Interviewer: The target is DNA-directed RNA polymerase subunit omega, from the Terrabacteria group: MLNPSVNDLVEIVGSKYTLIVLAAKRAREINLGAIPTVDMPNSNKAVSIATQEIYEGKITYTRIKE

The starting antibody Fv, numbered sequentially along each chain, is: VH: QVQLVQSGAEVKKPGSSVKVSCKASGGSIDNQNVSWVRQAPGQGLEWMGWIYPGLGLPNYAQKFQGRVIITADESSNTAYMELNSLKSEDTAVYYCAKENFDEDDDEIGEDGAGFDIWGQGTMVTVSS VL: DIVLTQTPLSLPVSLGDQASISCRSSQSLVNSNGNTDLHWYLQKPGQSPKLLIYKVSNRYSGVPDRFSGSGSGTDFTLKISRVEAEDLGVYFCSQEDYYGYVTFGAGTKLELK

The two are predicted to dock like this:
Amino acid sequence: MLNPSVNDLVEIVGSKYTLIVLAAKRAREINLGAIPTVDMPNSNKAVSIATQEIYEGKITYTRIKE
Amino acid sequence: QVQLVQSGAEVKKPGSSVKVSCKASGGSIDNQNVSWVRQAPGQGLEWMGWIYPGLGLPNYAQKFQGRVIITADESSNTAYMELNSLKSEDTAVYYCAKENFDEDDDEIGEDGAGFDIWGQGTMVTVSS
Amino acid sequence: DIVLTQTPLSLPVSLGDQASISCRSSQSLVNSNGNTDLHWYLQKPGQSPKLLIYKVSNRYSGVPDRFSGSGSGTDFTLKISRVEAEDLGVYFCSQEDYYGYVTFGAGTKLELK
Repeated sequence: MLNPSVNDLVEIVGSKYTLIVLAAKRAREINLGAIPTVDMPNSNKAVSIATQEIYEGKITYTRIKE
Repeated sequence: QVQLVQSGAEVKKPGSSVKVSCKASGGSIDNQNVSWVRQAPGQGLEWMGWIYPGLGLPNYAQKFQGRVIITADESSNTAYMELNSLKSEDTAVYYCAKENFDEDDDEIGEDGAGFDIWGQGTMVTVSS
Repeated sequence: DIVLTQTPLSLPVSLGDQASISCRSSQSLVNSNGNTDLHWYLQKPGQSPKLLIYKVSNRYSGVPDRFSGSGSGTDFTLKISRVEAEDLGVYFCSQEDYYGYVTFGAGTKLELK
């Protein structure tokens, strides 16, 4: 399991702003009880789990505006 | 609207370190995209790095990689920039600034819209 | 690194003149979503920079309409239709790249003749 850099995550999601939004929204879901989608969570902190999920390709975020 | 207030001026010797604080008011620093920018006397602006405190993952300009540490403390609503191994060339005013971005909760790929709120600046003088 | 080249470096004017400042990028600033993160700032002596124009042509809140931005790709222009005393200072362009790295132009000093 890797500890991804910001640049690695940006390559996956397309911009730092998308990274911020996606990670924050997913971290809120985990804090509200959503089950992490990674087999070996790298942390008990929701935002760290969310960035791992992004890096491992376990979550997606669909743009629904224009 | 968020306001940013920085720590006071510092005089440092070469080889030492400085840590400048940037306290937010009027909003939580956790949801602000904070950058550090410096300006040597009579010179232009030089970006050093950014942090989104909610992510906790800073990113640094290549020139400062290995010498700069950008952090944030949610409990004190404060971002920090630490610059190590100071040289006389590091004499500058150091600014924190937050990014103006027009986020829609449902939109992926939003871009930044520049630095809309700046701290007042912190003069750091490095002299023997 | 993306280099922003501003011209002129010094721009002497009389009040009421039109002023035009160029910012040229070493490579296209159009990002993958079609937007361009090119911004303009004014710094008055002893003050922090202030945002004027973001994303090429959008005026920030409270910025007078005598300021306008234009351009695309690698060539960008800031115009002031009628220079006022409060407009004097140093103008910077900036860009943000794919990874969020920011660079600034060297600045253009707008000053009285």

Designer: Every structure and binding outcome here comes from computation rather than measurement.

Interviewer: Would light-chain Glu96Asp, in CDR-L3, likely compromise the hold on the target?

Designer: Unlikely; the predicted hold tightens, so this mutant becomes the parent. The shorter acid keeps its hydrogen bond to target Tyr17 but gives up packing there and a salt bridge to target Lys16. Heavy-chain Phe101 gains contact with target Val21, though that hardly explains the improvement.

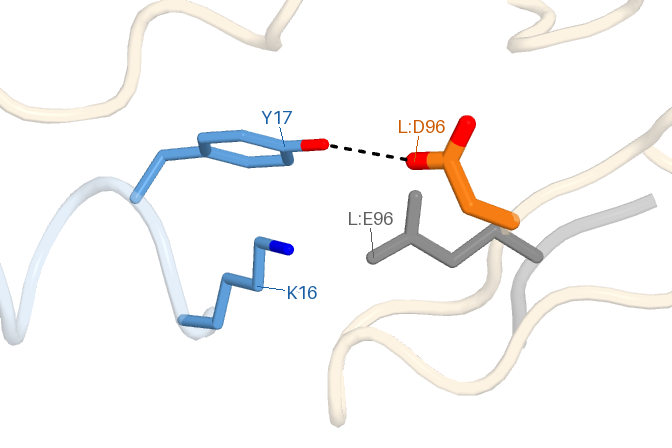
Light-chain Glu96Asp by target Lys16 and Tyr17, with the old side chain gray, the new orange and target residues blue. These views use one predicted model apiece and draw its polar contacts as dashes; the discussion ignores those that don't recur across predictions.

Interviewer: Might heavy-chain Asp104Asn with light-chain Tyr98Trp/Gly100Ala be expected to bind more poorly?

Designer: Yes, far more poorly, and no reliable pose emerges. In the parent, heavy-chain Asp104 pairs with target Arg28, while light-chain Tyr98 rests against target Val10 and Ser15, and light-chain Gly100 grazes target Lys16. Lost charge or added bulk could be responsible.

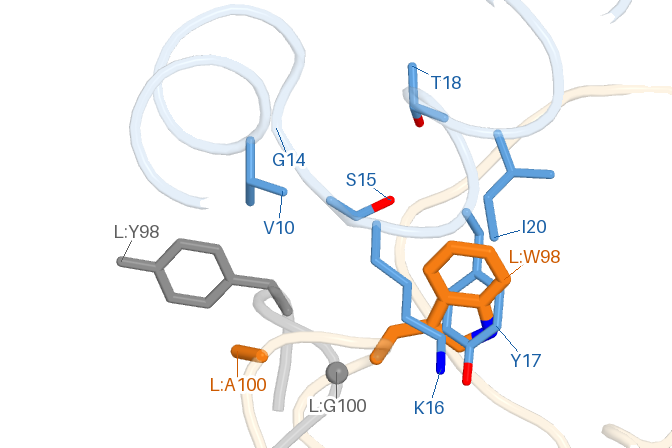
Light-chain Tyr98Trp/Gly100Ala laid onto the parent's pose, near target Val10, Ser15 and Lys16.

Interviewer: How does heavy-chain Glu107Tyr, in CDR-H3, look for binding?

Designer: Poor; predicted binding deteriorates. The glutamate has no lasting contact, and the tyrosine only brushes target Ile64, Lys65 and Glu66. Heavy-chain Asn33 gains packing on target Ile20, but heavy-chain Phe101 loses target Tyr17, possibly the costlier change.

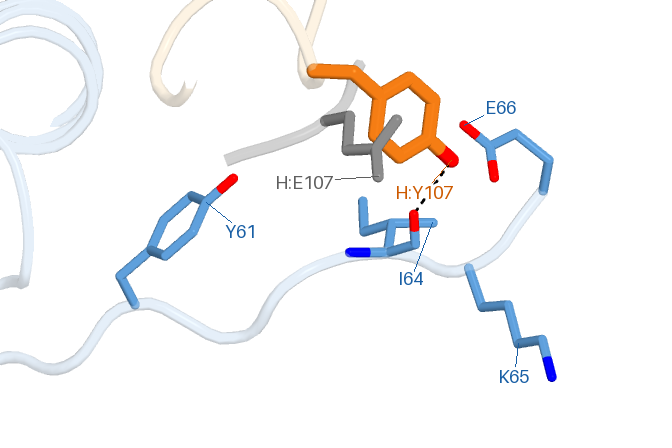
Heavy-chain Glu107Tyr near target Ile64, Lys65 and Glu66.

Interviewer: Does light-chain Tyr98Pro leave binding intact?

Designer: Yes, and it is predicted to improve it, giving a new parent. Proline drops the contact with target Val10 but keeps the packing on target Ser15 and the backbone hydrogen bond to target Lys16. Its ring may steady CDR-L3 in a shape suited to that bond.

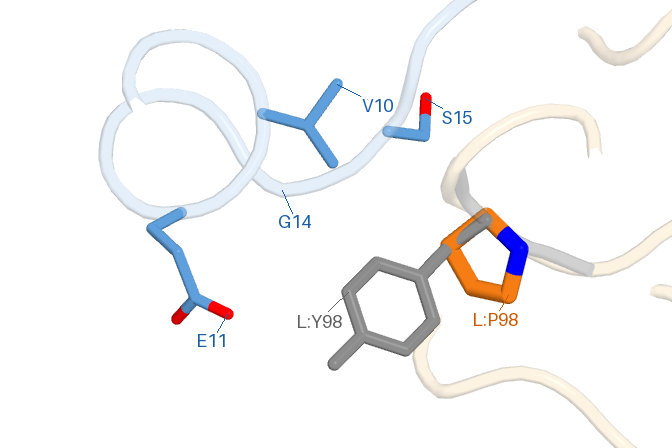
Light-chain Tyr98Pro beside target Val10, Gly14 and Ser15.

Interviewer: Does heavy-chain Ala113Tyr make the binder less effective?

Designer: Yes, in the prediction. Neither residue steadily touches the target, so the effect is presumably indirect. Elsewhere in CDR-H3, Gly109 gains a backbone hydrogen bond to target Thr18, while Asp111 loses its packing on target Tyr17.

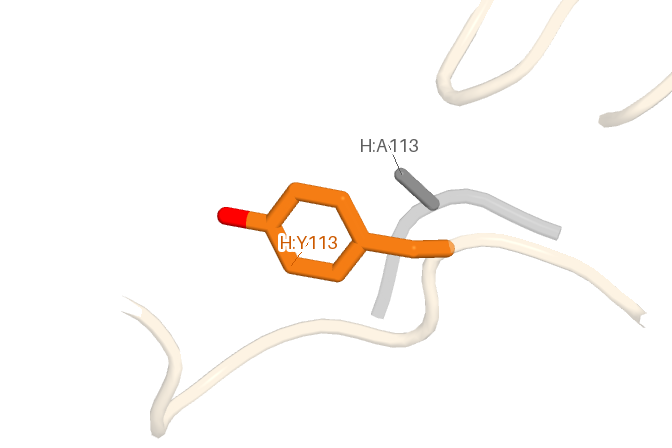
Heavy-chain Ala113Tyr, with no target residue close enough to draw.

Interviewer: Would heavy-chain Asn33Leu/Pro58Thr/Asp105Glu likely weaken the hold?

Designer: Unlikely; it should tighten, and all three changes carry forward. In CDR-H1, Leu33 packs against target Lys16, Tyr17 and Ile20, which asparagine only skims. The other two remain marginal contacts. Light-chain Asp96 also gains a salt bridge to target Lys16. Better nonpolar packing is a plausible cause, but no single change can take the credit.

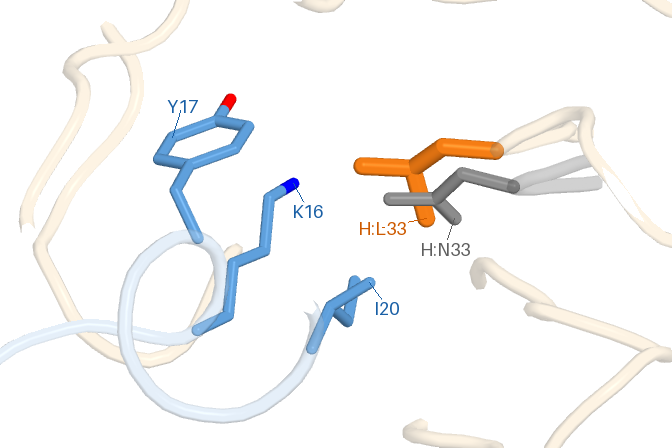
Heavy-chain Asn33Leu with target Lys16, Tyr17 and Ile20.

Interviewer: Might light-chain Asp96Trp bind more poorly?

Designer: Yes, poorer binding is expected. Tryptophan lies against target Tyr17, but the hydrogen bond to it and the salt bridge to target Lys16 disappear, and the pose shifts. This spot seems to prefer a small acid.

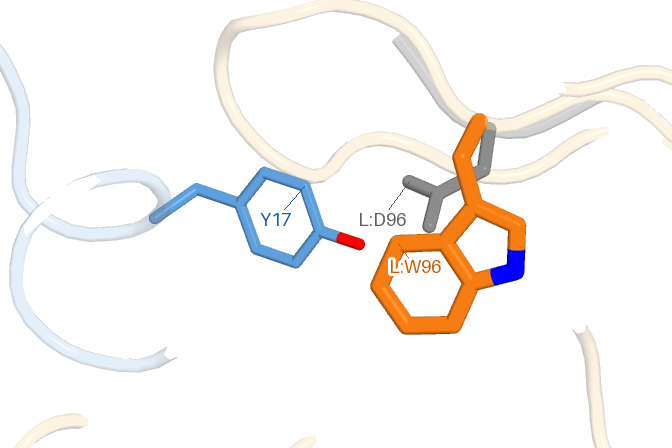
Light-chain Asp96Trp near target Tyr17, with the parent laid onto the new pose.

Interviewer: How does heavy-chain Ile108Val look?

Designer: Unremarkable, with predicted binding about unchanged, so the parent stays. One carbon smaller, valine keeps target Tyr61 and loses target Val21, a contact that apparently matters little here.

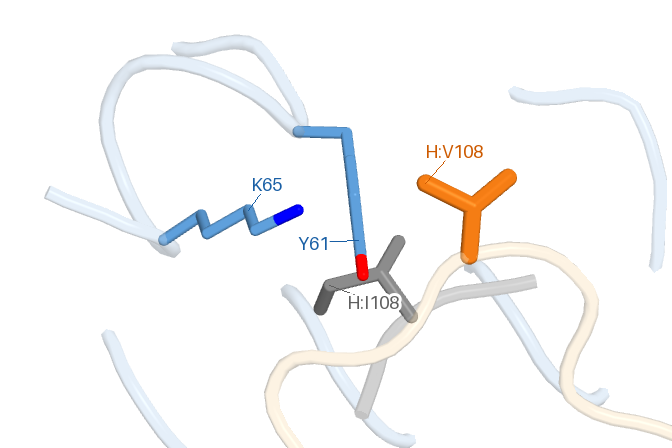
Heavy-chain Ile108Val near target Tyr61 and Lys65, with the parent laid onto the new pose.

Interviewer: Does heavy-chain Glu99Ile, in CDR-H3, leave binding intact?

Designer: No, it is predicted to impair it. Glutamate forms a salt bridge with target Lys16 and both packs against and hydrogen-bonds to target Tyr17. Isoleucine can make neither polar link and scarcely reaches the ring. A new hydrogen bond between heavy-chain Glu105 and target Lys25 apparently cannot compensate.

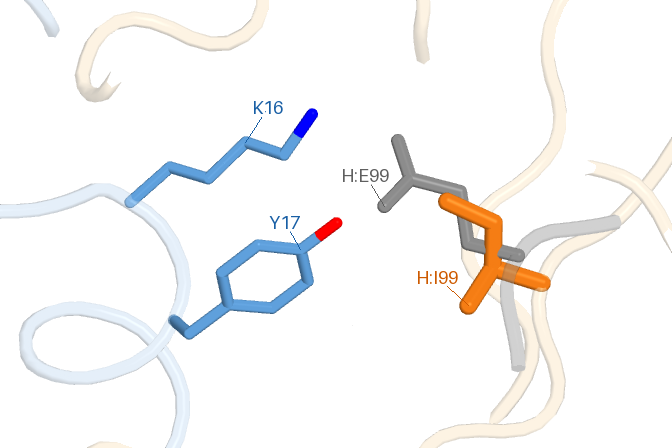
Heavy-chain Glu99Ile beside target Lys16 and Tyr17.

Interviewer: Does heavy-chain Leu57Ile, in CDR-H2, make the binder less effective?

Designer: No; it should be about equally effective, and the parent keeps leucine. Isoleucine loses target Leu19 but still covers target Val6, so either nonpolar shape seems acceptable.

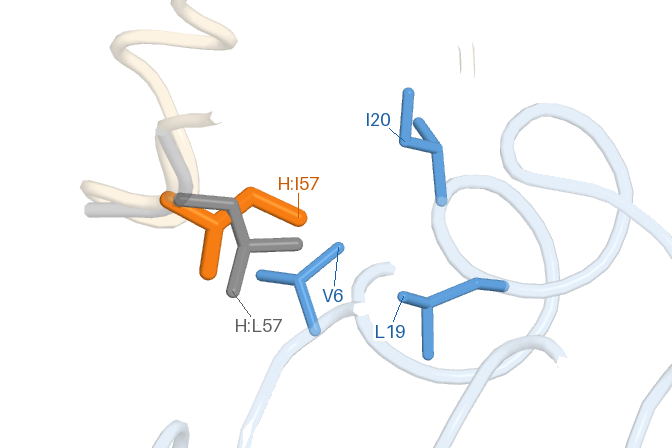
Heavy-chain Leu57Ile near target Val6, Leu19 and Ile20.

Interviewer: Would heavy-chain Phe101Leu/Asp111Asn with light-chain Tyr99Leu compromise the hold?

Designer: Yes, it likely would. Heavy-chain Leu101 keeps target Tyr17 but loses Ile20, while heavy-chain 111 stays peripheral. Light-chain Leu99 retains packing on target Val10 and Glu11, but loses Asn7 and has no hydroxyl to bond with Glu11. Light-chain Asp96 also loses its salt bridge. Any of these losses could contribute.

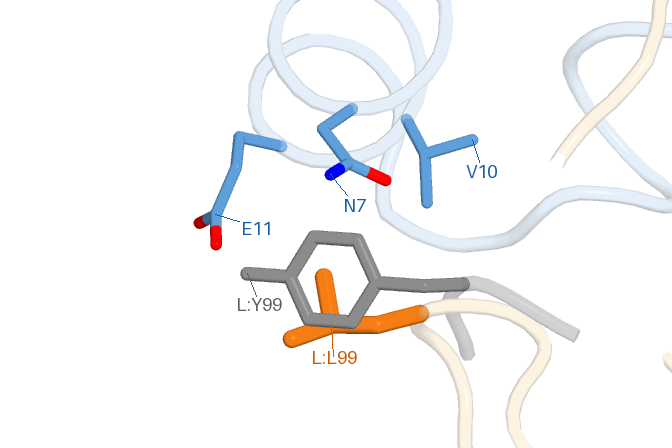
Light-chain Tyr99Leu with target Asn7, Val10 and Glu11.

Interviewer: Might heavy-chain Trp50Asp/Phe101Val/Gly109Tyr bind more poorly?

Designer: Yes, far poorer binding is expected. Heavy-chain Asp50 trades packing on target Val6 and Lys16 for a salt bridge to that lysine, while heavy-chain Glu99 loses its own. Heavy-chain Val101 no longer holds target Tyr17 or Ile20, and heavy-chain Tyr109 loses glycine's backbone bond to target Thr18. Removing two aromatic rings may hollow out the interface, though the changes cannot be separated.

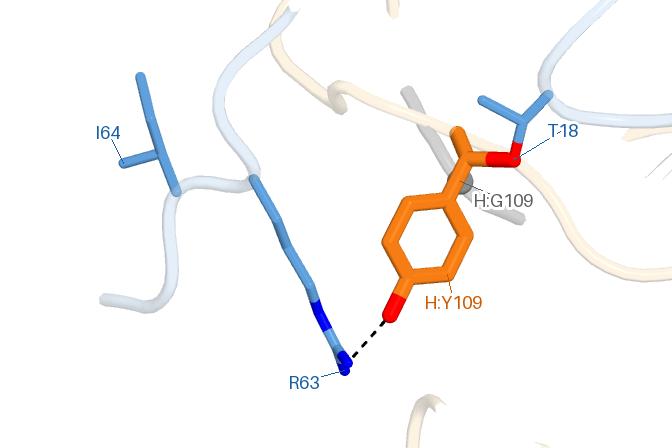
Heavy-chain Gly109Tyr near target Thr18, Arg63 and Ile64.

Interviewer: How does heavy-chain Thr58Ile/Asn59Val with light-chain Tyr99Glu look?

Designer: Poor; computed binding declines. Heavy-chain 58 remains marginal, and heavy-chain Val59 swaps a hydrogen bond to target Asn7 for packing on target Val6. Light-chain Glu99 puts a negative charge beside target Glu11, probably repelling tyrosine's former partner, and light-chain Pro98 loses its contacts. A new salt bridge from heavy-chain Glu110 to target Arg63 does not rescue the mutant.

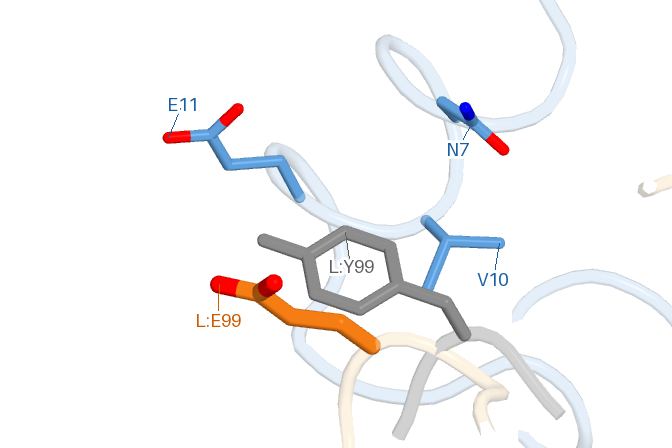
Light-chain Tyr99Glu with target Asn7, Val10 and Glu11.

Interviewer: Does heavy-chain Phe101Tyr leave binding intact?

Designer: Yes, essentially untouched in the prediction, and the parent stands. The ring still meets target Tyr17, although its contact with target Ile20 and the light-chain Asp96 salt bridge are lost. Either aromatic residue seems to serve.

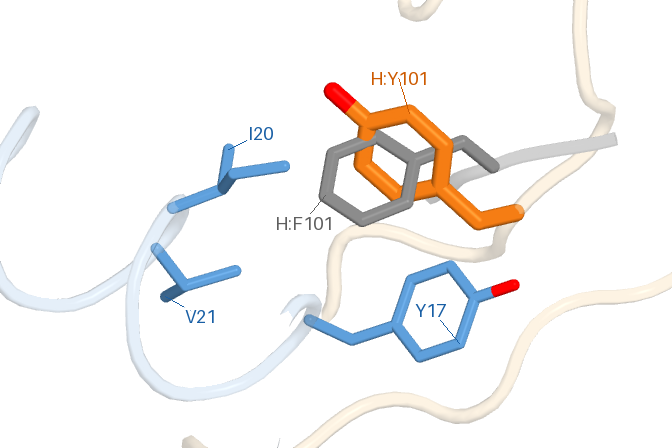
Heavy-chain Phe101Tyr near target Tyr17, Ile20 and Val21.

Interviewer: Does heavy-chain Glu107Tyr/Ala113Tyr with light-chain Asp37Leu make the binder less effective?

Designer: No, it is predicted to be more effective and becomes the parent. In CDR-L1, Leu37 packs on target Tyr17, which aspartate barely reaches. Heavy-chain Tyr107 now settles against target Thr62 and Ile64, and heavy-chain Ile108 gains a backbone bond to Thr62. Heavy-chain Tyr113 still makes no steady contact. Each tyrosine does worse alone in earlier parents, so the leucine, the combination or the intervening changes may make the difference.

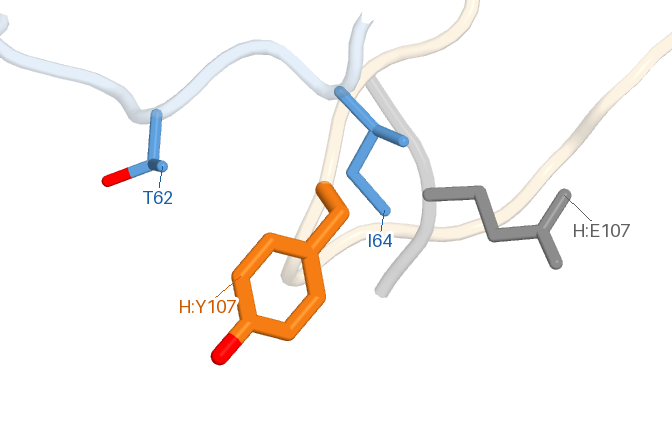
Heavy-chain Glu107Tyr by target Thr62 and Ile64, with the earlier parent laid onto the new pose.

Interviewer: Would heavy-chain Glu99Arg likely compromise the hold?

Designer: Yes, the predicted hold weakens. Arginine still hydrogen-bonds to target Tyr17, but its positive charge cannot pair with target Lys16. The pose shifts, and heavy-chain Leu33 and Trp50 both lose that lysine. Together with the isoleucine mutant, this suggests the acid matters.

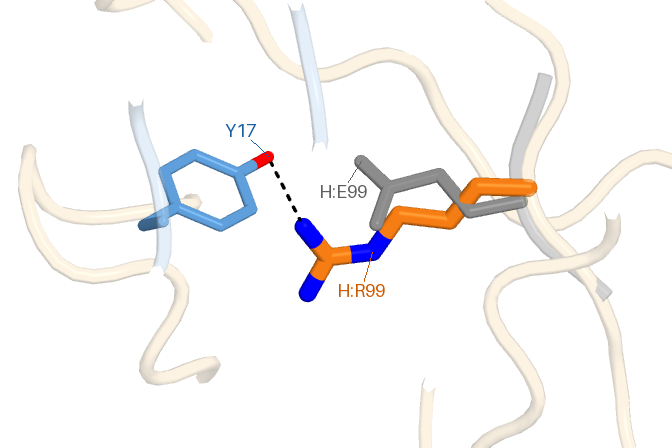
Heavy-chain Glu99Arg near target Tyr17, with the parent laid onto the new pose.

Interviewer: Which design comes out best overall?

Designer: The one combining heavy-chain Asn33Leu/Pro58Thr/Asp105Glu/Glu107Tyr/Ala113Tyr with light-chain Asp37Leu/Glu96Asp/Tyr98Pro. It has a confidently modelled interface and is predicted to bind far better than the start: VH: QVQLVQSGAEVKKPGSSVKVSCKASGGSIDNQLVSWVRQAPGQGLEWMGWIYPGLGLTNYAQKFQGRVIITADESSNTAYMELNSLKSEDTAVYYCAKENFDEDEDYIGEDGYGFDIWGQGTMVTVSS VL: DIVLTQTPLSLPVSLGDQASISCRSSQSLVNSNGNTLLHWYLQKPGQSPKLLIYKVSNRYSGVPDRFSGSGSGTDFTLKISRVEAEDLGVYFCSQDDPYGYVTFGAGTKLELK

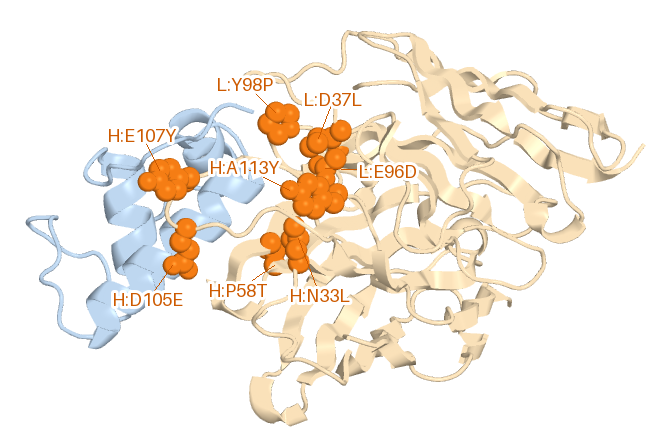
The final complex, with the target pale blue, the binder pale orange and changed side chains as orange spheres.

Interviewer: What does this target want from a binder?

Designer: The predictions favor two acids, heavy-chain Glu99 and light-chain Asp96, meeting target Lys16 and Tyr17. Around them they favor nonpolar packing: leucines at heavy-chain 33 and light-chain 37, tryptophan at heavy-chain 50 and an aromatic ring at heavy-chain 101. Leucine or isoleucine at heavy-chain 57 covers target Val6.

Light-chain Pro98 suits the backbone contact at target Lys16, while light-chain Tyr99 and heavy-chain Asn59 supply hydrogen bonds to target Glu11 and Asn7. CDR-H3 reaches the target's Tyr61 to Ile64 stretch through heavy-chain Tyr107 and Ile108, and pairs its Glu105 and Glu110 with target Arg28 and Arg63. Much of this support comes from combined changes or modelled contacts alone.

The predictions argue against replacing either central acid with a hydrophobic residue, or putting a positive charge at heavy-chain 99. More tentatively, they disfavor an acid beside target Glu11 and shrinking the aromatic residues that cover target Val6, Tyr17 and Ile20.